The target is a CMP/dCMP-type deaminase domain-containing protein from Oceanobacillus zhaokaii.

Target sequence: MYTNAIRHTQEQLQTDDLSGYIMYASGEPCPMCLTAMYFAGIEKVYYCASVDAAAEVGLGEPKMIYEDLQITKAERSLSMVQMPLNEGQENPMKLWKERS

Starting nanobody, numbered sequentially like the target: QVQLVETGGGLVQAGGSLRLSCAASGNISSLSIMGWYRQAPGKQRELVAAINSNGTLLYADSVQGRFTISRDNAKNAVYLQMNSLTPEDTAVYFCNAKDIDYEDLELLADYWGQGTQVTVSS

Backbone model:
Amino acid sequence: MYTNAIRHTQEQLQTDDLSGYIMYASGEPCPMCLTAMYFAGIEKVYYCASVDAAAEVGLGEPKMIYEDLQITKAERSLSMVQMPLNEGQENPMKLWKERS
Amino acid sequence: QVQLVETGGGLVQAGGSLRLSCAASGNISSLSIMGWYRQAPGKQRELVAAINSNGTLLYADSVQGRFTISRDNAKNAVYLQMNSLTPEDTAVYFCNAKDIDYEDLELLADYWGQGTQVTVSS
Repeated sequence: MYTNAIRHTQEQLQTDDLSGYIMYASGEPCPMCLTAMYFAGIEKVYYCASVDAAAEVGLGEPKMIYEDLQITKAERSLSMVQMPLNEGQENPMKLWKERS
Repeated sequence: QVQLVETGGGLVQAGGSLRLSCAASGNISSLSIMGWYRQAPGKQRELVAAINSNGTLLYADSVQGRFTISRDNAKNAVYLQMNSLTPEDTAVYFCNAKDIDYEDLELLADYWGQGTQVTVSS
């Protein structure tokens, strides 16, 4: 079980908007934490230990994911296959837009 | 139950410094994040700084570089060192501590101190 205290901090401050706040972390945010920072509106984070340093002590998944995000989708270790709609099928993005 | 007691507020001239302290008592092994909020007259309470148990920090832009939050886990205390104070920092400062379930991220408890007045004269 792995717990990310940065994610806990972001979720429990009881606001969706953290624009105007600066984060200081001991380590480079993992991709999941980085995503949470983007959604919260954080534009600046300072960190000490990089994902390279974490990988040297056996915590390599964040580094691998960051590298994976920089290559084409077809070459990533997570296979993502688009299955386009057949003619006549409802478009879920159109339905979502109509509900907004 | 957790009780939070603030100390260190007071009157200080602009450019001066104050150090706020907050000690938690009671069942304190579950506190995940501690921080300081402030409320000036006629304004809403705002987060000034927060620190989680692993040392991750969050600061408001307006205090970055001037204020430093720190935590002593052995004493279950949180501190706010406030330097280069200006009259805009005048407010009641509140200590806050949250108990968060690490596994499902659910807020279990939200504790607040009574507040301590900080007044910065020009």

Every structure and outcome described here reflects a computer prediction, not a laboratory measurement.

The first mutant combined T56I + L57I in the binder's CDR2 with L105G + L107I in CDR3. The starting design could not be placed reliably on the target, so the old residues had no assignable contacts. The modelled interface improved, and this became the best design so far. I56 lay against target M23 and A25, while I57 hydrogen-bonded to target Y24, backbone to backbone. I107 met target Q14, and G105 grazed E11. Pairing with the target's strand plausibly anchored CDR2, although no substitution was tested alone.

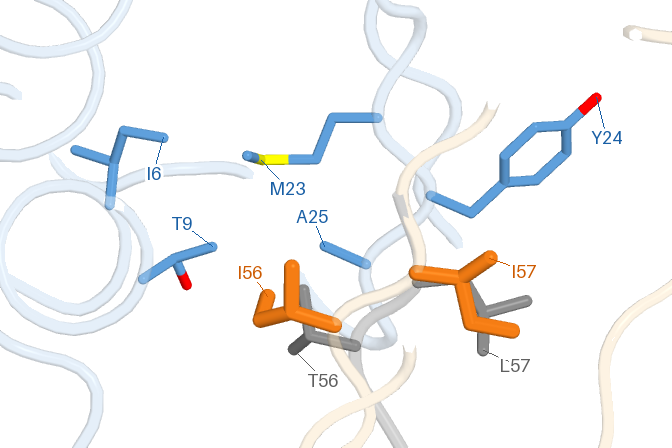
T56I + L57I near target M23, Y24 and A25, with old side chains gray, new ones orange and target residues blue. Each close-up shows one of several predicted models, with close polar atoms joined by dashes; the text counts only contacts that most of the models share.

In I33L + N54E + I57T + L58I, CDR1 residue I33 had touched target Q12 and L13, and L58 had touched M23. I57 had supplied the backbone bond, and N54 had no lasting partner. The predicted effect was neutral, and the mutant was not kept. L33 and T57 preserved their predecessors' contacts, E54 skimmed target A5, and I58 met L13, L18 and Y21. A backbone bond requires no particular side chain, which probably explains why threonine could maintain it.

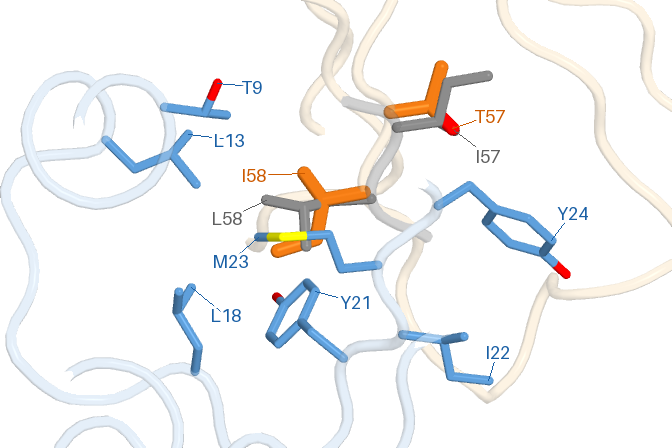
L58I + I57T beside target L13, L18, Y21, M23 and Y24.

L31F + I56V + K98R replaced a CDR1 leucine with no regular contact, the isoleucine on target M23 and A25, and a CDR3 lysine on target Q12. It was predicted to stabilize the complex and became the best design so far. R98 hydrogen-bonded to the backbone of Q12, V56 retained M23, and F31 found no consistent partner. Arginine's broad hydrogen-bonding head may suit this helix, but its contribution was not isolated.

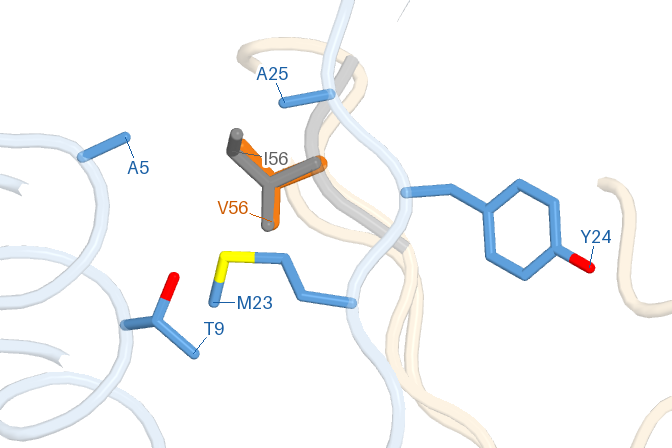
I56V near target M23 and A25.

Before S32A + N52Y + I57M, binder S32 and N52 both touched target Q12, N52 through a hydrogen bond, and I57 paired with target Y24. The modelled interface deteriorated. The binder moved, with Y52 reaching target A5 and T9, and A32 losing Q12. M57 kept the backbone bond and added packing on Y24, but binder L47 lost its bond to target Y21. The bulky tyrosine may have forced a less suitable fit against the helix.

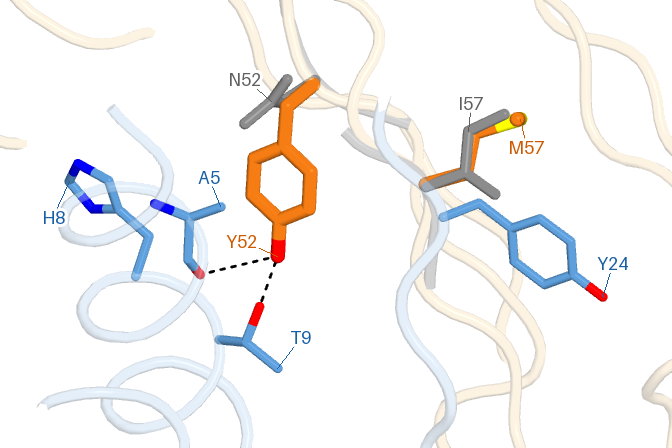
N52Y + I57M near target A5, H8, T9 and Y24, with the old binder laid onto the new pose.

The mutant S32R + N54Q + L58T + Y102A altered two binder residues on target Q12: S32 and CDR3's Y102, which also touched H8. N54 had only brushed H8, whereas L58 had rested on target T9, L18 and M23. The substitutions were computed to be strongly unfavorable, leaving no dependable binding position. A small polar residue on the largely hydrophobic patch beneath position 58 was one likely cause, and removal of the aromatic ring at 102 was another.

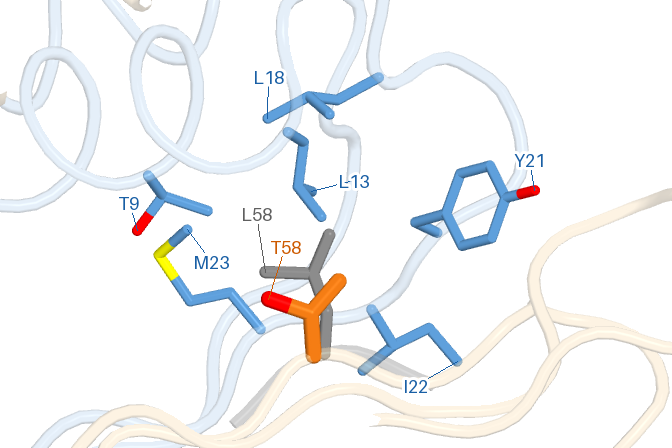
L58T near target T9, L18 and M23, with the mutant laid onto the earlier design's pose.

S32G + Y59K + Y102F revisited the same serine and tyrosine on target Q12, along with binder Y59, which paired with the backbone of target I22 and leaned on Y24. The modelled interface was about as good as before, and the mutant was set aside. K59 kept both interactions, G32 bonded to Q12 through its backbone, and F102 touched H8, E11 and Q12. Binder residues 52 and 102 no longer hydrogen-bonded to Q12, so those bonds appeared dispensable in this combination.

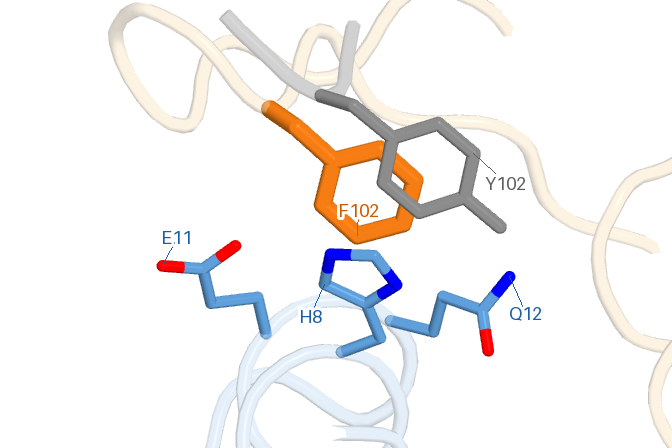
Y102F beside target H8, E11 and Q12.

I57L + R98K + G105L restored three starting residues. I57 and R98 had bonded to the backbones of target Y24 and Q12, respectively, and G105 had just reached Q14. The predicted effect was negative. L57 kept its bond and L105 met target E11, but K98 made only glancing contact with Q12 and Q14, and binder N52 lost its bond to Q12. The result was consistent with a preference for arginine at 98, though either leucine might also have contributed.

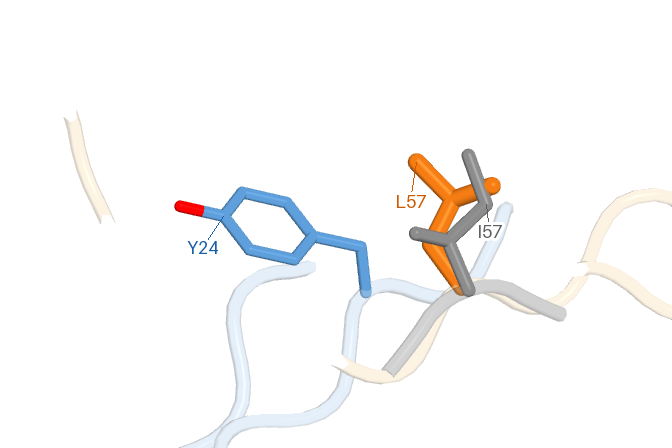
I57L next to target Y24.

With S32A + N54D + Y59R, the binder residues replaced were the serine on target Q12, the asparagine grazing H8 and the tyrosine at I22 and Y24. Predicted stability was essentially unchanged, so the best design so far stood. R59 retained the backbone pairing and hydrogen-bonded to Y24, D54 touched target A5, and A32 scarcely reached Q12. Binder N52 again lost its bond to Q12. Position 59 seemed not to need an aromatic ring.

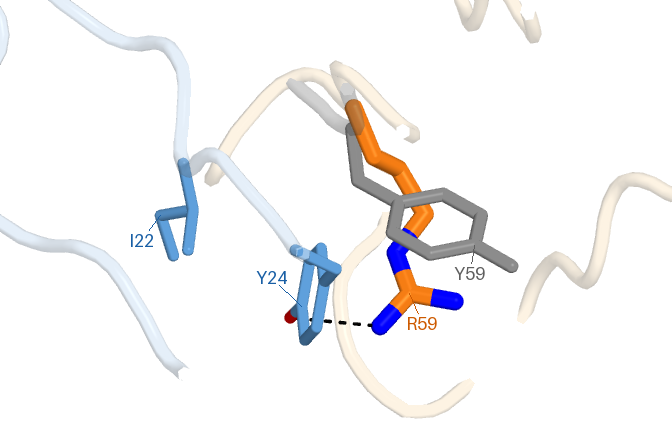
Y59R beside target I22 and Y24.

I57D + Y59T + G105T + I107V changed the binder residues paired with target Y24 and I22, together with two CDR3 residues near target Q14. This set was predicted to destabilize the complex severely, and no credible arrangement emerged. Aspartate favors strands poorly and is costly to shield from water, so D57 may have disrupted the pairing. The other substitutions could not be excluded.

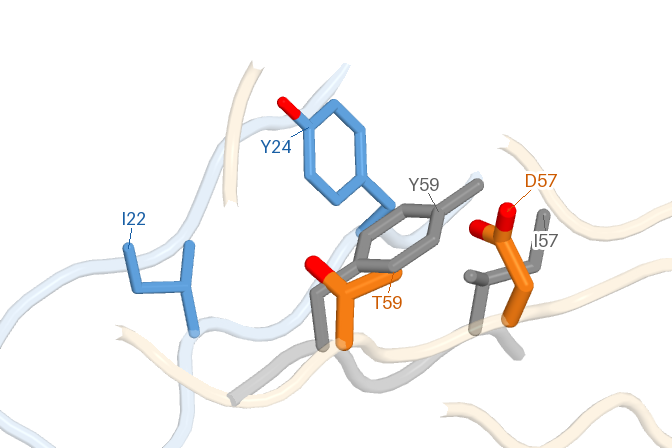
Y59T + I57D near target I22 and Y24, with the mutant laid onto the earlier design's pose.

In N52L + V56I + I57T + D99E, the outgoing N52 had hydrogen-bonded to target Q12, V56 had touched M23, and I57 had paired with Y24. CDR3 residue D99 had no persistent contact. The modelled interface deteriorated sharply. I56 and T57 kept the strand contacts, but L52 only skimmed target T9 and Q12. Binder Y102 lost Q12, and framework D61 lost its packing on target I22. Because I56 and T57 had been tolerated earlier, the nonpolar L52 was a reasonable suspect, although E99 was also new.

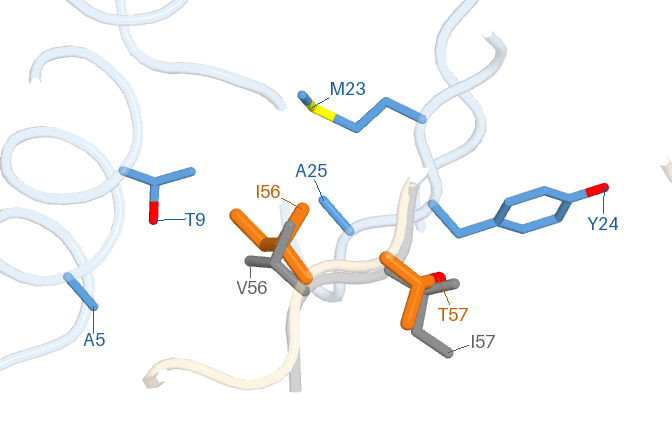
V56I + I57T near target M23, Y24 and A25.

I33D + G55I + R98Q + Y102Q replaced three binder residues on the target helix: I33 at Q12 and L13, R98 at Q12, and Y102 at H8 and Q12. G55 had lain at the edge of target Y24. The combination was computed to be unfavorable. The binder repositioned, and Q98 bonded to H8, but D33 and I55 made only faint contacts and Q102 had no steady partner. Exchanging an aliphatic and an aromatic side chain for polar ones probably left the helix less well covered.

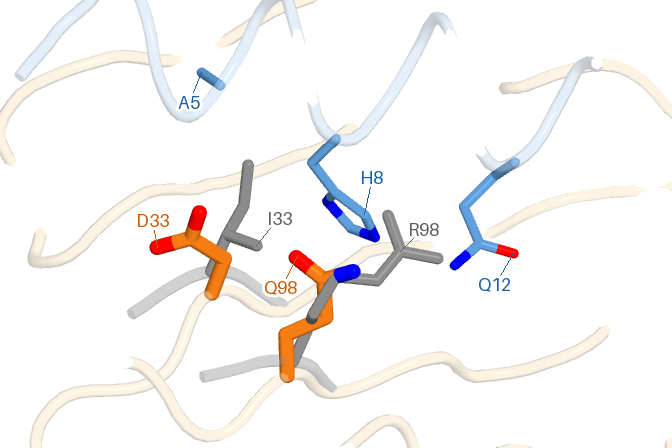
R98Q + I33D near target A5, H8 and Q12, with the old binder laid onto the new pose.

The substitutions S32I + Y102W + G105S removed the serine on target Q12, the tyrosine on H8 and Q12, and the glycine brushing Q14. They were predicted to destabilize the complex. S105 gained a hydrogen bond to target E11, but W102 held only H8 and I32 hardly reached Q12. The new bond apparently did not compensate for poorer packing around Q12 in this orientation.

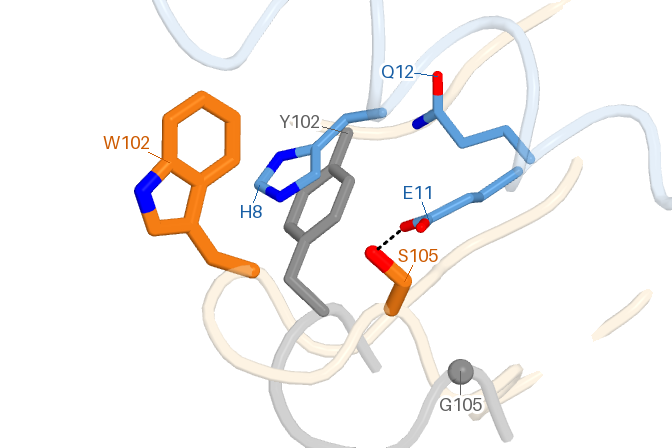
Y102W + G105S beside target H8, E11 and Q12.

For S32E + I33L + L58F, the old CDR1 residues had covered target Q12 and L13, while L58 had sat on T9, L18 and M23. The predicted effect was strongly negative. F58 reached the same partners, but the binder shifted. E32 lost contact, L33 was left grazing the helix, and binder N52 and Y102 lost their bonds to Q12. Since L33 had been tolerated before, an oversized ring at 58 or the charge at 32 was the likelier cause.

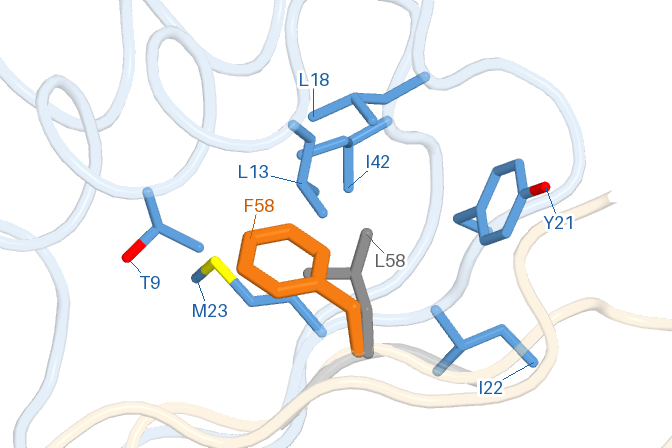
L58F near target T9, L18 and M23.

V56I + L58T + I100Y changed the valine on target M23, the leucine on T9, L18 and M23, and a CDR3 isoleucine on target Q12. The mutant was computed to be highly unfavorable, with no reliable placement on the target. Both mutants carrying T58 had behaved this way, which suggested a need for more hydrophobic bulk there, though Y100 may have added to the loss.

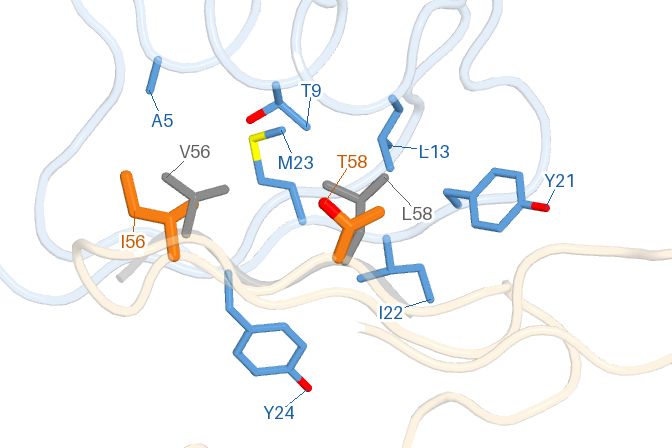
L58T + V56I near target T9, Y21 and M23, with the mutant laid onto the earlier design's pose.

In L58E + Y59Q + I107P, the same leucine was replaced along with the tyrosine at target I22 and Y24 and the isoleucine on Q14. The modelled interface deteriorated so greatly that contacts could not be assigned. Burying glutamate against target L18 and M23 would be costly, and proline could have distorted CDR3.

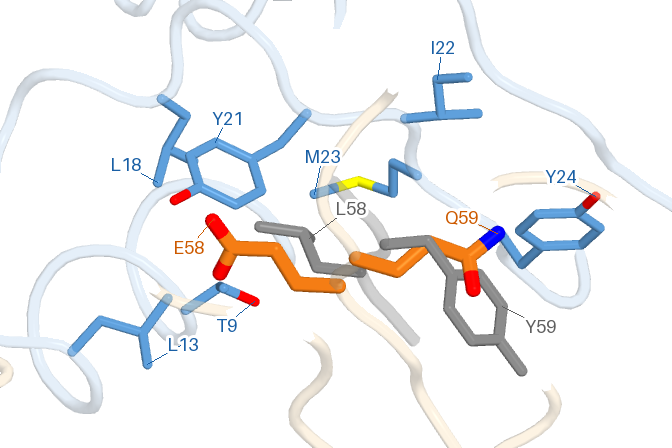
L58E + Y59Q near target L18, I22, M23 and Y24, with the mutant laid onto the earlier design's pose.

S32I + L58I + Y59A replaced the serine on target Q12, the leucine on T9, L18 and M23, and the tyrosine at I22 and Y24. It was predicted to stabilize the complex greatly and became the best design so far. The binder settled into a new position, with I58 on target T9, Y21 and M23, and A59 still paired with I22. I32 just touched target N4, binder I33 moved to A5 and H8, and framework Y37 met Q12. I32 and I58 had each appeared in mutants that brought no gain, so the smaller residue at 59, or the combination, may have permitted this fit.

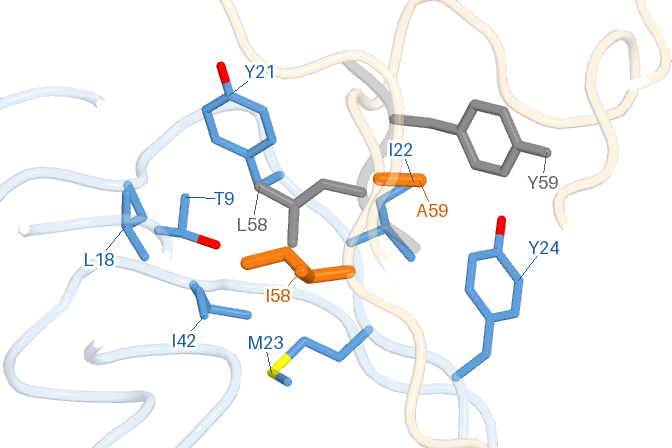
L58I + Y59A near target T9, Y21, I22, M23 and Y24.

This mutant was the best design overall, with a confidently predicted interface far better than that of the start. It carried L31F + S32I + T56V + L57I + L58I + Y59A + K98R + L105G + L107I.

Final sequence: QVQLVETGGGLVQAGGSLRLSCAASGNISSFIIMGWYRQAPGKQRELVAAINSNGVIIAADSVQGRFTISRDNAKNAVYLQMNSLTPEDTAVYFCNARDIDYEDGEILADYWGQGTQVTVSS

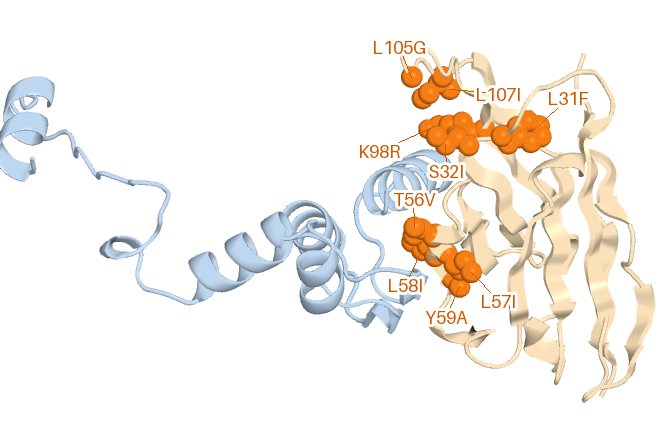
The final complex, with the target pale blue, the binder pale orange and side chains that differ from the start shown as orange spheres.

On this target, the predictions favor a binder that pairs with the strand around Y21 to A25 while covering the neighboring helix. Binder positions 57, 59 and 61 bonded backbone to backbone with target Y24, I22 and G20, and framework L47 and Q64 added bonds to target Y21 and Y46. The favored side chains are compact: valine at 56 against target Y2 and A25, isoleucine at 57 on Y24, and isoleucine at 58 on T9, Y21 and M23. Alanine sufficed at 59, where the backbone made the contact.

Along the helix, the predictions favor a mixture of packing and polar bonds. Binder I33 covered target A5 and H8, N52 bonded to M1 and N4, and R98 formed a salt bridge with E11. Target Q12 was enclosed by binder Y37, N96, D110 and W112. The substitutions to avoid, all judged in combinations, are polar, charged or aromatic residues at 58, aspartate at 33 or 57, large hydrophobic residues at 52, and replacement of the arginine at 98.